The starting design was a 71-residue helical minibinder set against a GCN5-related N-acetyltransferase from Cyanophyceae. Its second helix supplied most of the interface, with support from the third.

Target sequence: MSPLPHHYRFKQGKTQDKTRLLKFMELTYQELFPEQSNFSHLSKTVAQYLSSKTPIWWIEYQPQNQTKPDIIACLWMGTAIDQVNGHNYGHIFLIYVKPNHRRQGLATTLIQQGQKWVEQQGYDQMGLQVFERNQAALKLYDKLGFYPQSYLMFKSGNIKE

Starting binder sequence: DILDMTDEDFAKLSKSNQEGTLYELMFMMAFAKFEMAEASEKKGGKKEFEKAREKYLRYQRLYQRFMFLSQ

Here is the predicted structure of the unmutated complex.
Amino acid sequence: MSPLPHHYRFKQGKTQDKTRLLKFMELTYQELFPEQSNFSHLSKTVAQYLSSKTPIWWIEYQPQNQTKPDIIACLWMGTAIDQVNGHNYGHIFLIYVKPNHRRQGLATTLIQQGQKWVEQQGYDQMGLQVFERNQAALKLYDKLGFYPQSYLMFKSGNIKE
Amino acid sequence: DILDMTDEDFAKLSKSNQEGTLYELMFMMAFAKFEMAEASEKKGGKKEFEKAREKYLRYQRLYQRFMFLSQ
């Protein structure tokens, strides 16, 4: 159990938070795909899937001198059926920490909150998908106890040498 | 609609837009799995479950084809 650092607090999200969730999805896309400029499809995704059955958790940052908290991190997840074993598990749709708040254990604390929710649902696993090229995320998830379940692998066409 | 994107449509995209498309497909597969789980909790949700499973498989096939094309 990892307590939040000084000036950070958890907030339970609401289905009314779709504008904020959309913003965090856009931040994630911009970071992963900096040349991409069209995010209009994300609005439809949020409108369709954000519900009381897909919980969100926020982390607020509010140092003593600040009259309003900043929302600086989120976790969005929901139940999914694992296509390999047929069991329900908790799927992480989005986890994001703003760059200037990283390396303070916030992602760890969000994952621990998500794990608590997964246990409350009666599931024994949580999972996510991540591009193999995202080595920073893979290292973080390995440290957090995630292990790969499967790989999608390709072979190029004929090689003539 | 991403389900209507052809192989030619995808191949014409920039590398960045190809990666964004693959990322969107990952989201859509995850949401289809959520829909399957939701349908499995409902009495009489069998039709809804099968629609969600079909959607998952369509996204998965696109993901596989586009990942191959993106090399």

Along helix 2, the binder's Y23, F27, F31 and F34 met a largely aromatic target surface that included Y29, F33, Y49 and F93. Helix 3 reached the target's I81, Q83, L152 and F154. All structures here were predicted, and the changes in binding came from a computational assessment of those structures, not from measurement.

## Design 1: Y23E and K33A

The binder's Y23 nestled among target Y29, L32, F33 and F131, while its K33 lay against target A80 and Q83 and hydrogen-bonded to Y89. With Y23E and K33A, the design ranked far worse than the start. It could not be placed reliably on the target. Burying a carboxylate among hydrophobic residues was probably costly, although K33A may have contributed.

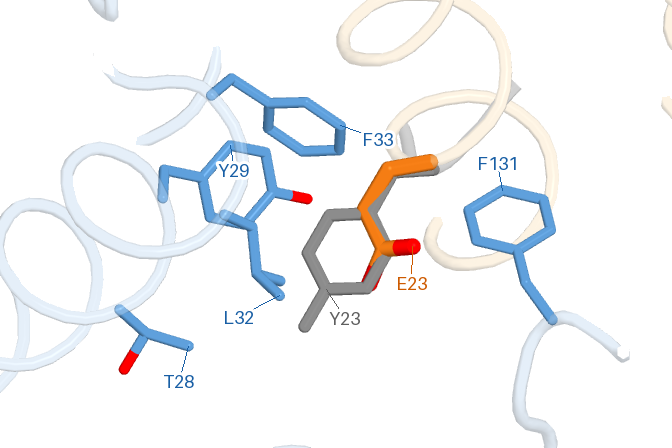
Y23E beside target Y29, L32, F33 and F131, with the old side chain gray, the new one orange and target residues blue. These views use one predicted model apiece and draw its polar contacts as dashes; the text follows the consensus of the predictions, so the two can differ.

## Design 2: K33M and E38Y

K33M replaced the lysine bonded to target Y89, and E38Y replaced a glutamate resting against target K53. The result was a poorer predicted binder than the start. Both new side chains kept the old packing, but the Y89 bond disappeared. That loss could explain the decline, as could removing a negative charge beside K53.

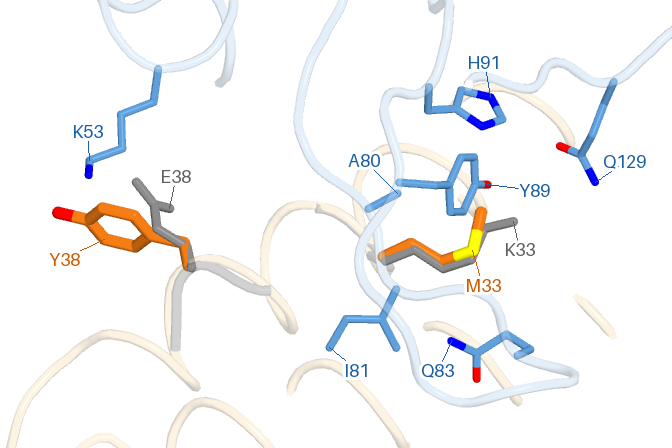
K33M and E38Y with target K53, A80, Q83 and Y89.

## Design 3: G20D

G20D put an aspartate on helix 2 where glycine had only grazed target Y29, F33 and Q36. This swap was expected to reduce affinity sharply, and the start remained the running best. No dependable binding arrangement emerged, perhaps because the aromatic neighbours could not compensate for stripping water from a charge.

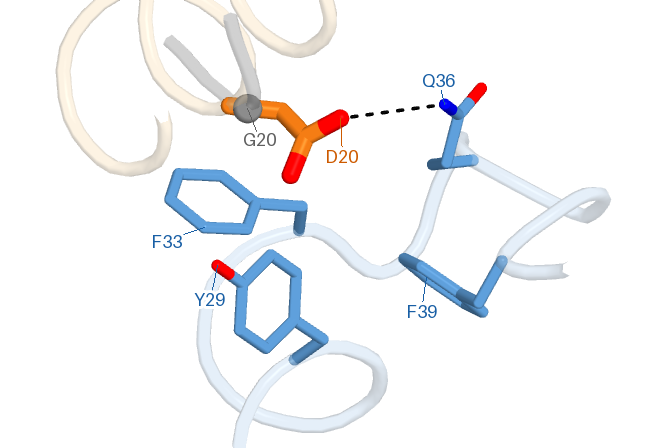
G20D near target Y29, F33, Q36 and F39.

## Design 4: G20M

G20M replaced the same glycine, with its marginal contacts, by methionine. The design ranked better and became the running best. Methionine reached target Y29, F33, Q36 and F39, and hydrogen bonds appeared from binder N17 to target Q36 and from binder E24 to target H41. The site apparently had room for a side chain, and preferred a flexible, nonpolar one to aspartate.

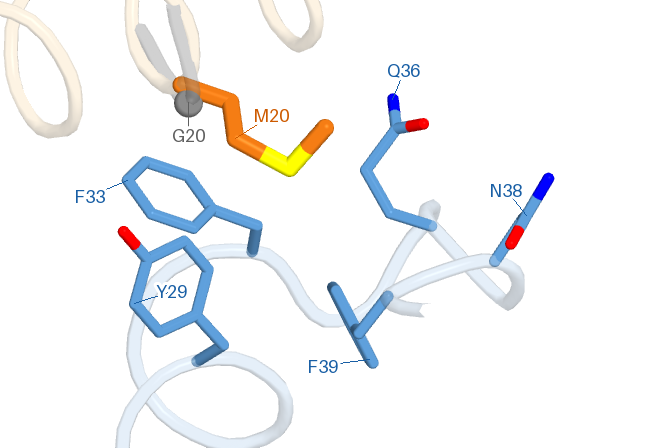
G20M with target Y29, F33, Q36 and F39.

## Design 5: K55I

On helix 3, K55I removed a lysine that just brushed target Y49. Predicted binding was much weaker than for the running best. Isoleucine found no consistent target partner, and target F154 traded its contact with binder F68 for one with Q64. These small shifts did not explain so large a drop.

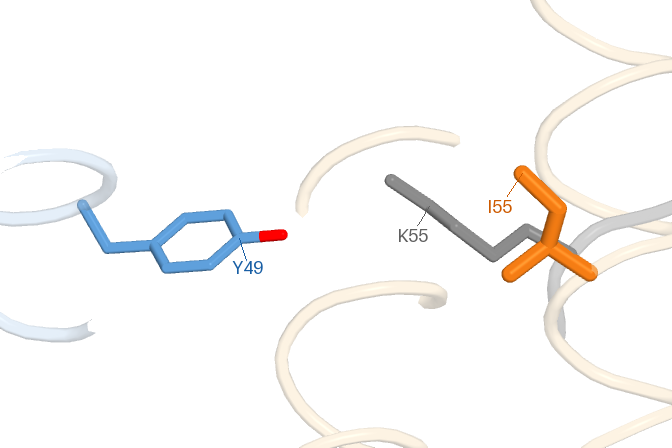
K55I and target Y49.

## Design 6: A30Y and K33I

A30Y enlarged an alanine tucked against target H91 and F93, while K33I removed the amine that bonded to target Y89. The pair ranked far worse, and its position on the target was uncertain. A tyrosine ring may simply not have fitted in alanine's space, though its effect could not be separated from losing the lysine.

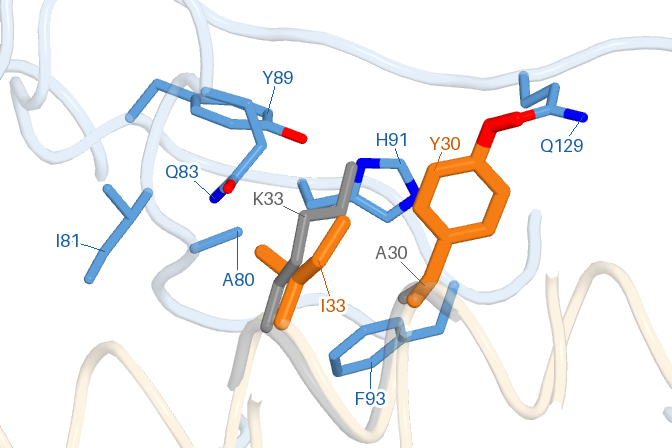
A30Y and K33I with target A80, Y89, H91 and F93.

## Design 7: K33A

K33A, this time alone, shortened the side chain that touched target A80, Q83 and Y89. The design was predicted to bind more weakly and was set aside. Alanine retained A80 and gained a backbone hydrogen bond with target I81, but lost Q83 and Y89. Lysine's reach and polar tip therefore seemed to matter.

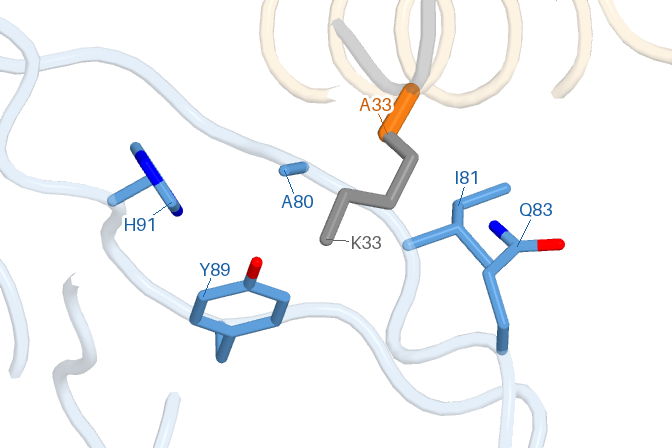
K33A beside target A80, I81, Q83 and Y89.

## Design 8: F34H and Q64E

F34H changed a ring surrounded by target Y49, K53, T54 and F93, and Q64E changed a helix 3 residue touching target L152. Together they gave a better predicted binder, the new running best.

Histidine kept T54 and F93 and hydrogen-bonded to the backbone of target T79, while glutamate stayed against L152. Binder K33 also gained a backbone bond with target I81, and binder M67 reached target F131. A ring able to satisfy a polar backbone group was a plausible source of the gain, but neither swap was tested alone.

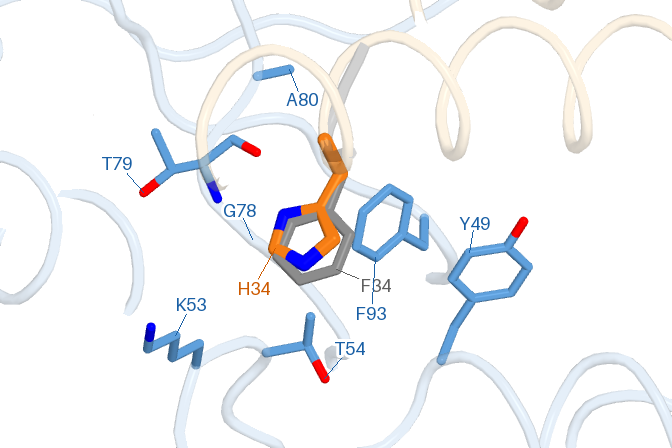
F34H among target Y49, K53, T54, T79 and F93.

## Design 9: K33M and M36Y

K33M again replaced the partner of target Y89, now alongside M36Y at a methionine that skimmed target I81 and Q83. This combination ranked far worse. Tyrosine did meet I81, but binder position 33 lost its bonds to Y89 and the I81 backbone, and binder F49 and M67 lost their respective contacts with target I81 and F131. The added ring apparently could not repay those losses.

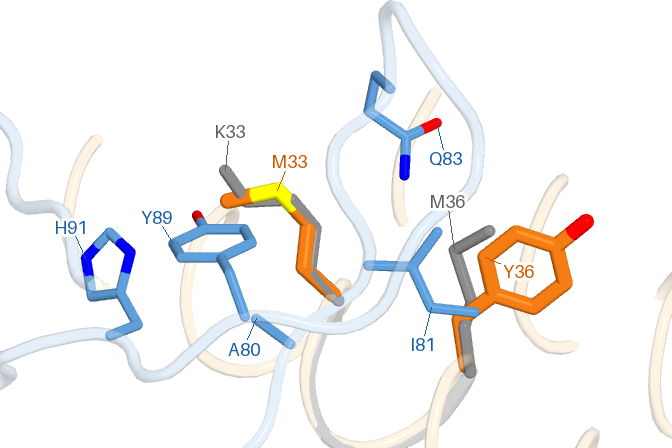
K33M and M36Y with target A80, I81, Q83 and Y89.

## Design 10: A30K and M67L

A30K lengthened the alanine facing target H91 and F93, and M67L replaced a methionine touching target F131, L152 and F154. The design was a much poorer predicted binder, with no trustworthy placement. As with tyrosine, crowding at binder position 30 was a reasonable suspicion, here compounded by charge, although leucine could have shared the blame.

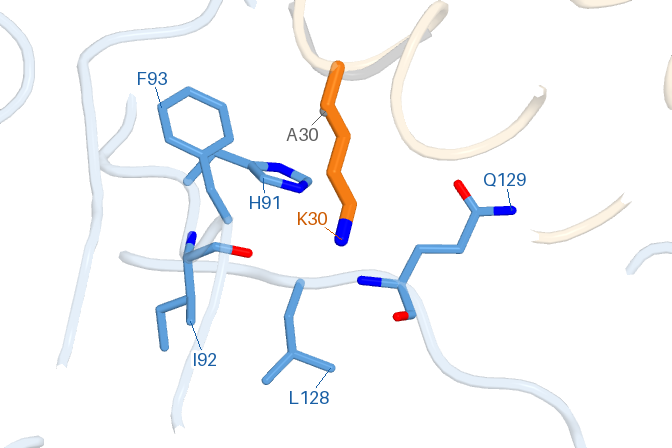
A30K laid onto the earlier design's pose, near target H91, F93 and Q129.

## Design 11: N17R and H34M

N17R and H34M each replaced a hydrogen-bonding residue, the first paired with target Q36 and the second with the target T79 backbone. The ranking hardly moved, and neither swap was kept. Arginine leaned against Q36, and methionine contacted target Y49, T54, T79 and F93. New packing may have offset the missing bonds.

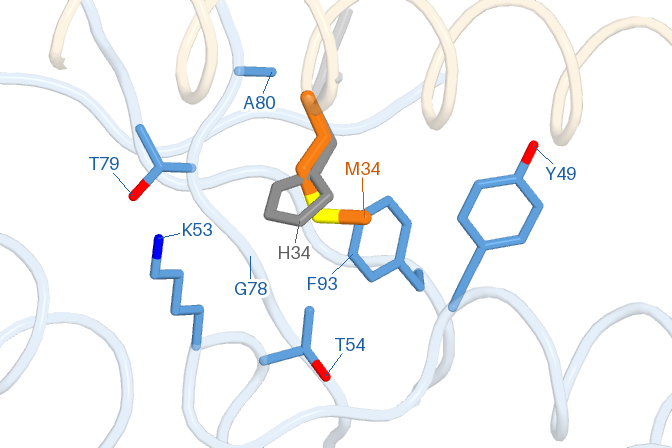
H34M with target Y49, T54, T79 and F93.

## Design 12: E24D and M36Q

E24D shortened a glutamate that by now hydrogen-bonded to target Y29 and H41, while M36Q replaced the methionine loosely adjoining target I81 and Q83. The pair was expected to enhance affinity and was carried into the running best.

Aspartate preserved both bonds and shifted its packing from H41 to Y29. Glutamine settled against I81 and hydrogen-bonded to Q83. The shorter acid may have had less flexibility to lose on binding, and the amide offered a polar partner that methionine could not, so either or both could have helped.

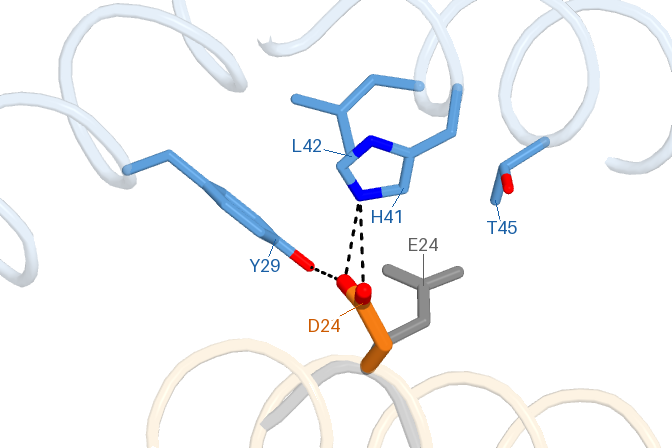
E24D beside target Y29, H41, L42 and T45.

## Design 13: F27M and A30G

F27M removed a ring contacting target M25, Y29 and F93, and A30G removed the methyl group against target H91 and F93. Predicted affinity was essentially unchanged, so the running best stood. Methionine retained only M25, glycine made little contact, and binder M28 picked up target Y49. The contacts thinned overall and did not readily explain the tolerance.

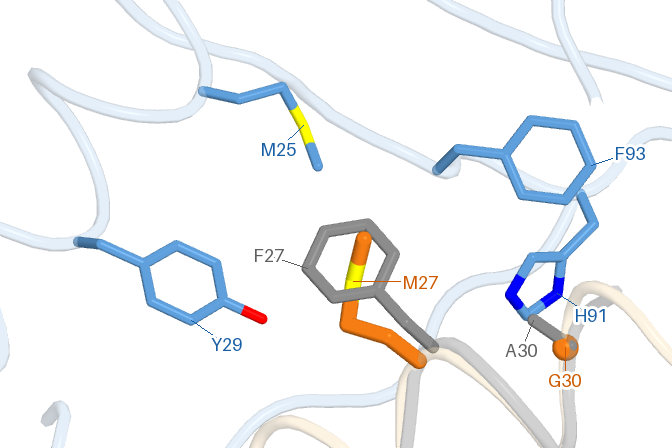
F27M and A30G with target M25, Y29, H91 and F93.

## Design 14: Y23F

Y23F took the hydroxyl off the ring lying among target Y29, L32, F33 and F131. The design ranked about level, and tyrosine stayed. Phenylalanine kept the same neighbours, suggesting that the ring did the useful work.

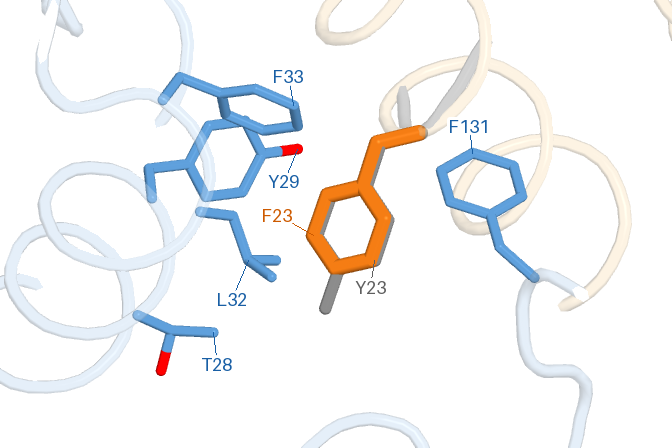
Y23F among target Y29, L32, F33 and F131.

## Design 15: N17L

N17L exchanged the asparagine bonded to target Q36 for leucine. It made no appreciable difference to predicted binding and was not adopted. Leucine rested against Q36 without a hydrogen bond, much as arginine had, so that bond appeared dispensable.

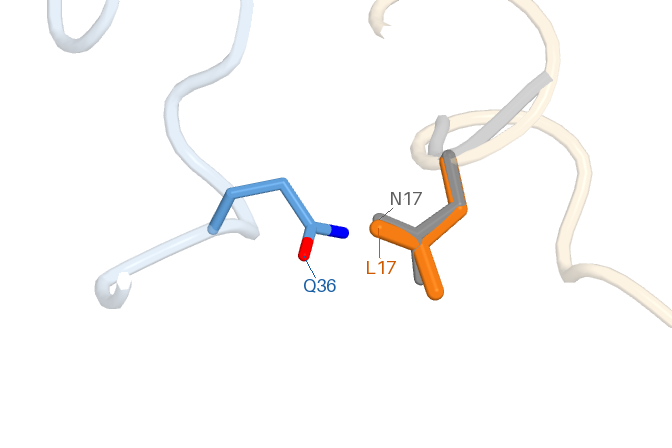
N17L and target Q36.

## Design 16: A37M

A37M extended an alanine that sat against target T79, A80 and I81. This was a comparable predicted binder, leaving the running best in place. Methionine additionally reached target N88 and Y123, but binder K33 lost its backbone bond with I81. The gain and loss may have cancelled.

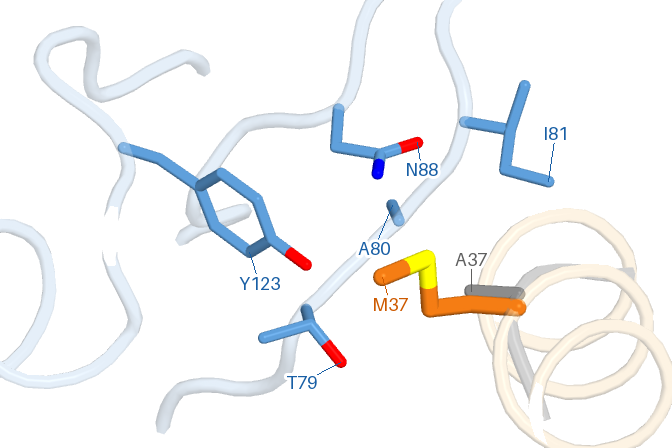
A37M with target T79, A80, I81, N88 and Y123.

## Design 17: H34A and F68N

H34A removed the ring touching target T54 and F93 and bonding to T79, while F68N replaced a ring against target F154. The design ranked worse. Asparagine still met F154, but alanine scarcely reached the target. The space left at binder position 34 was a likely cost, though losing the aromatic pairing at 68 could also have mattered.

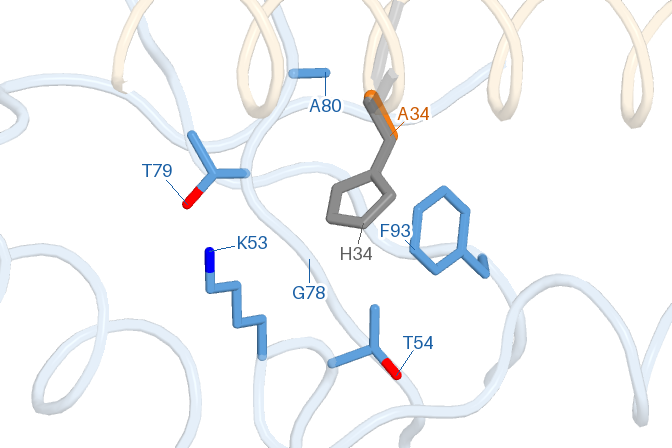
H34A near target T54, T79, A80 and F93.

## Design 18: E19D

E19D shortened an acid that touched target F33 and formed a salt bridge with target R133. Predicted affinity held steady, and the swap was not retained. Aspartate maintained both interactions, so either length seemed adequate.

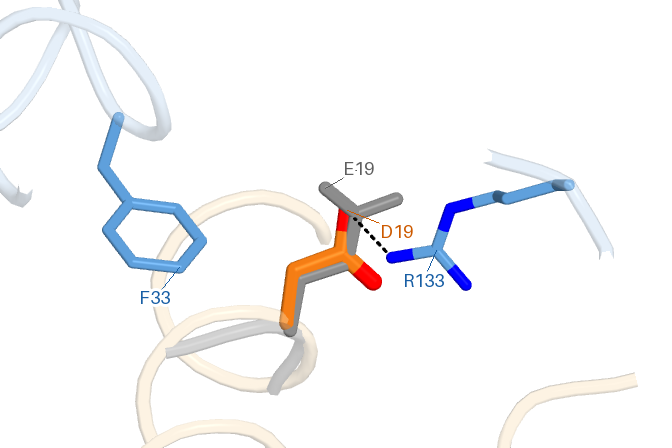
E19D beside target F33 and R133.

## The overall best and what the target favored

Design 12 was the overall best, carrying G20M, E24D, F34H, M36Q and Q64E. It ranked far better than the start, with a confidently predicted interface.

Final binder sequence: DILDMTDEDFAKLSKSNQEMTLYDLMFMMAFAKHEQAEASEKKGGKKEFEKAREKYLRYQRLYERFMFLSQ

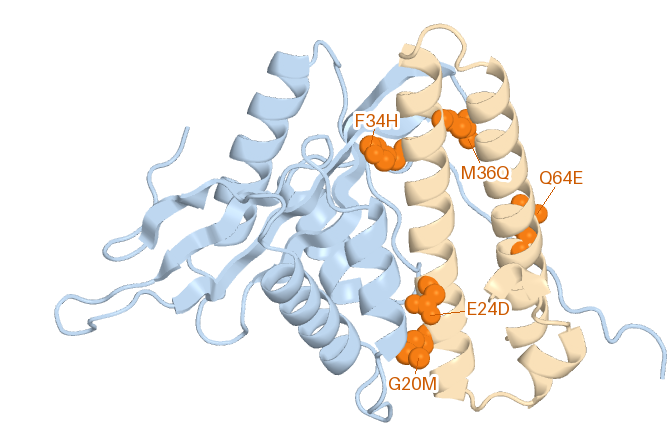
The final complex, with the target pale blue, the binder pale orange and side chains that differ from the start shown as orange spheres.

The predictions favored a hydrophobic face on binder helix 2, with methionine at 20 and an aromatic ring at 23 against target Y29 and F33. Binder F27 and F31 continued that face, although methionine was tolerated at 27 alongside A30G, and 31 was never varied. Position 30 seemed to need a small residue against target H91 and F93.

Around this core, the favored binder offered well-placed polar groups: an acid at 19 for target R133, aspartate at 24 for Y29 and H41, lysine at 33 for Y89, histidine at 34 for the T79 backbone, and glutamine at 36 for Q83. The choices at 24, 34 and 36 rested on paired swaps. Binder Y63, E64, M67 and F68 covered the target's F131, L152 and F154.

The predictions argued against aspartate at binder position 20, isoleucine at 55 and giving up K33. Less directly, they discouraged an acid at 23, bulk at 30 and alanine at 34. Extra contacts alone were not enough: the better-ranked designs matched the local chemistry while preserving the hydrogen bonds already in place.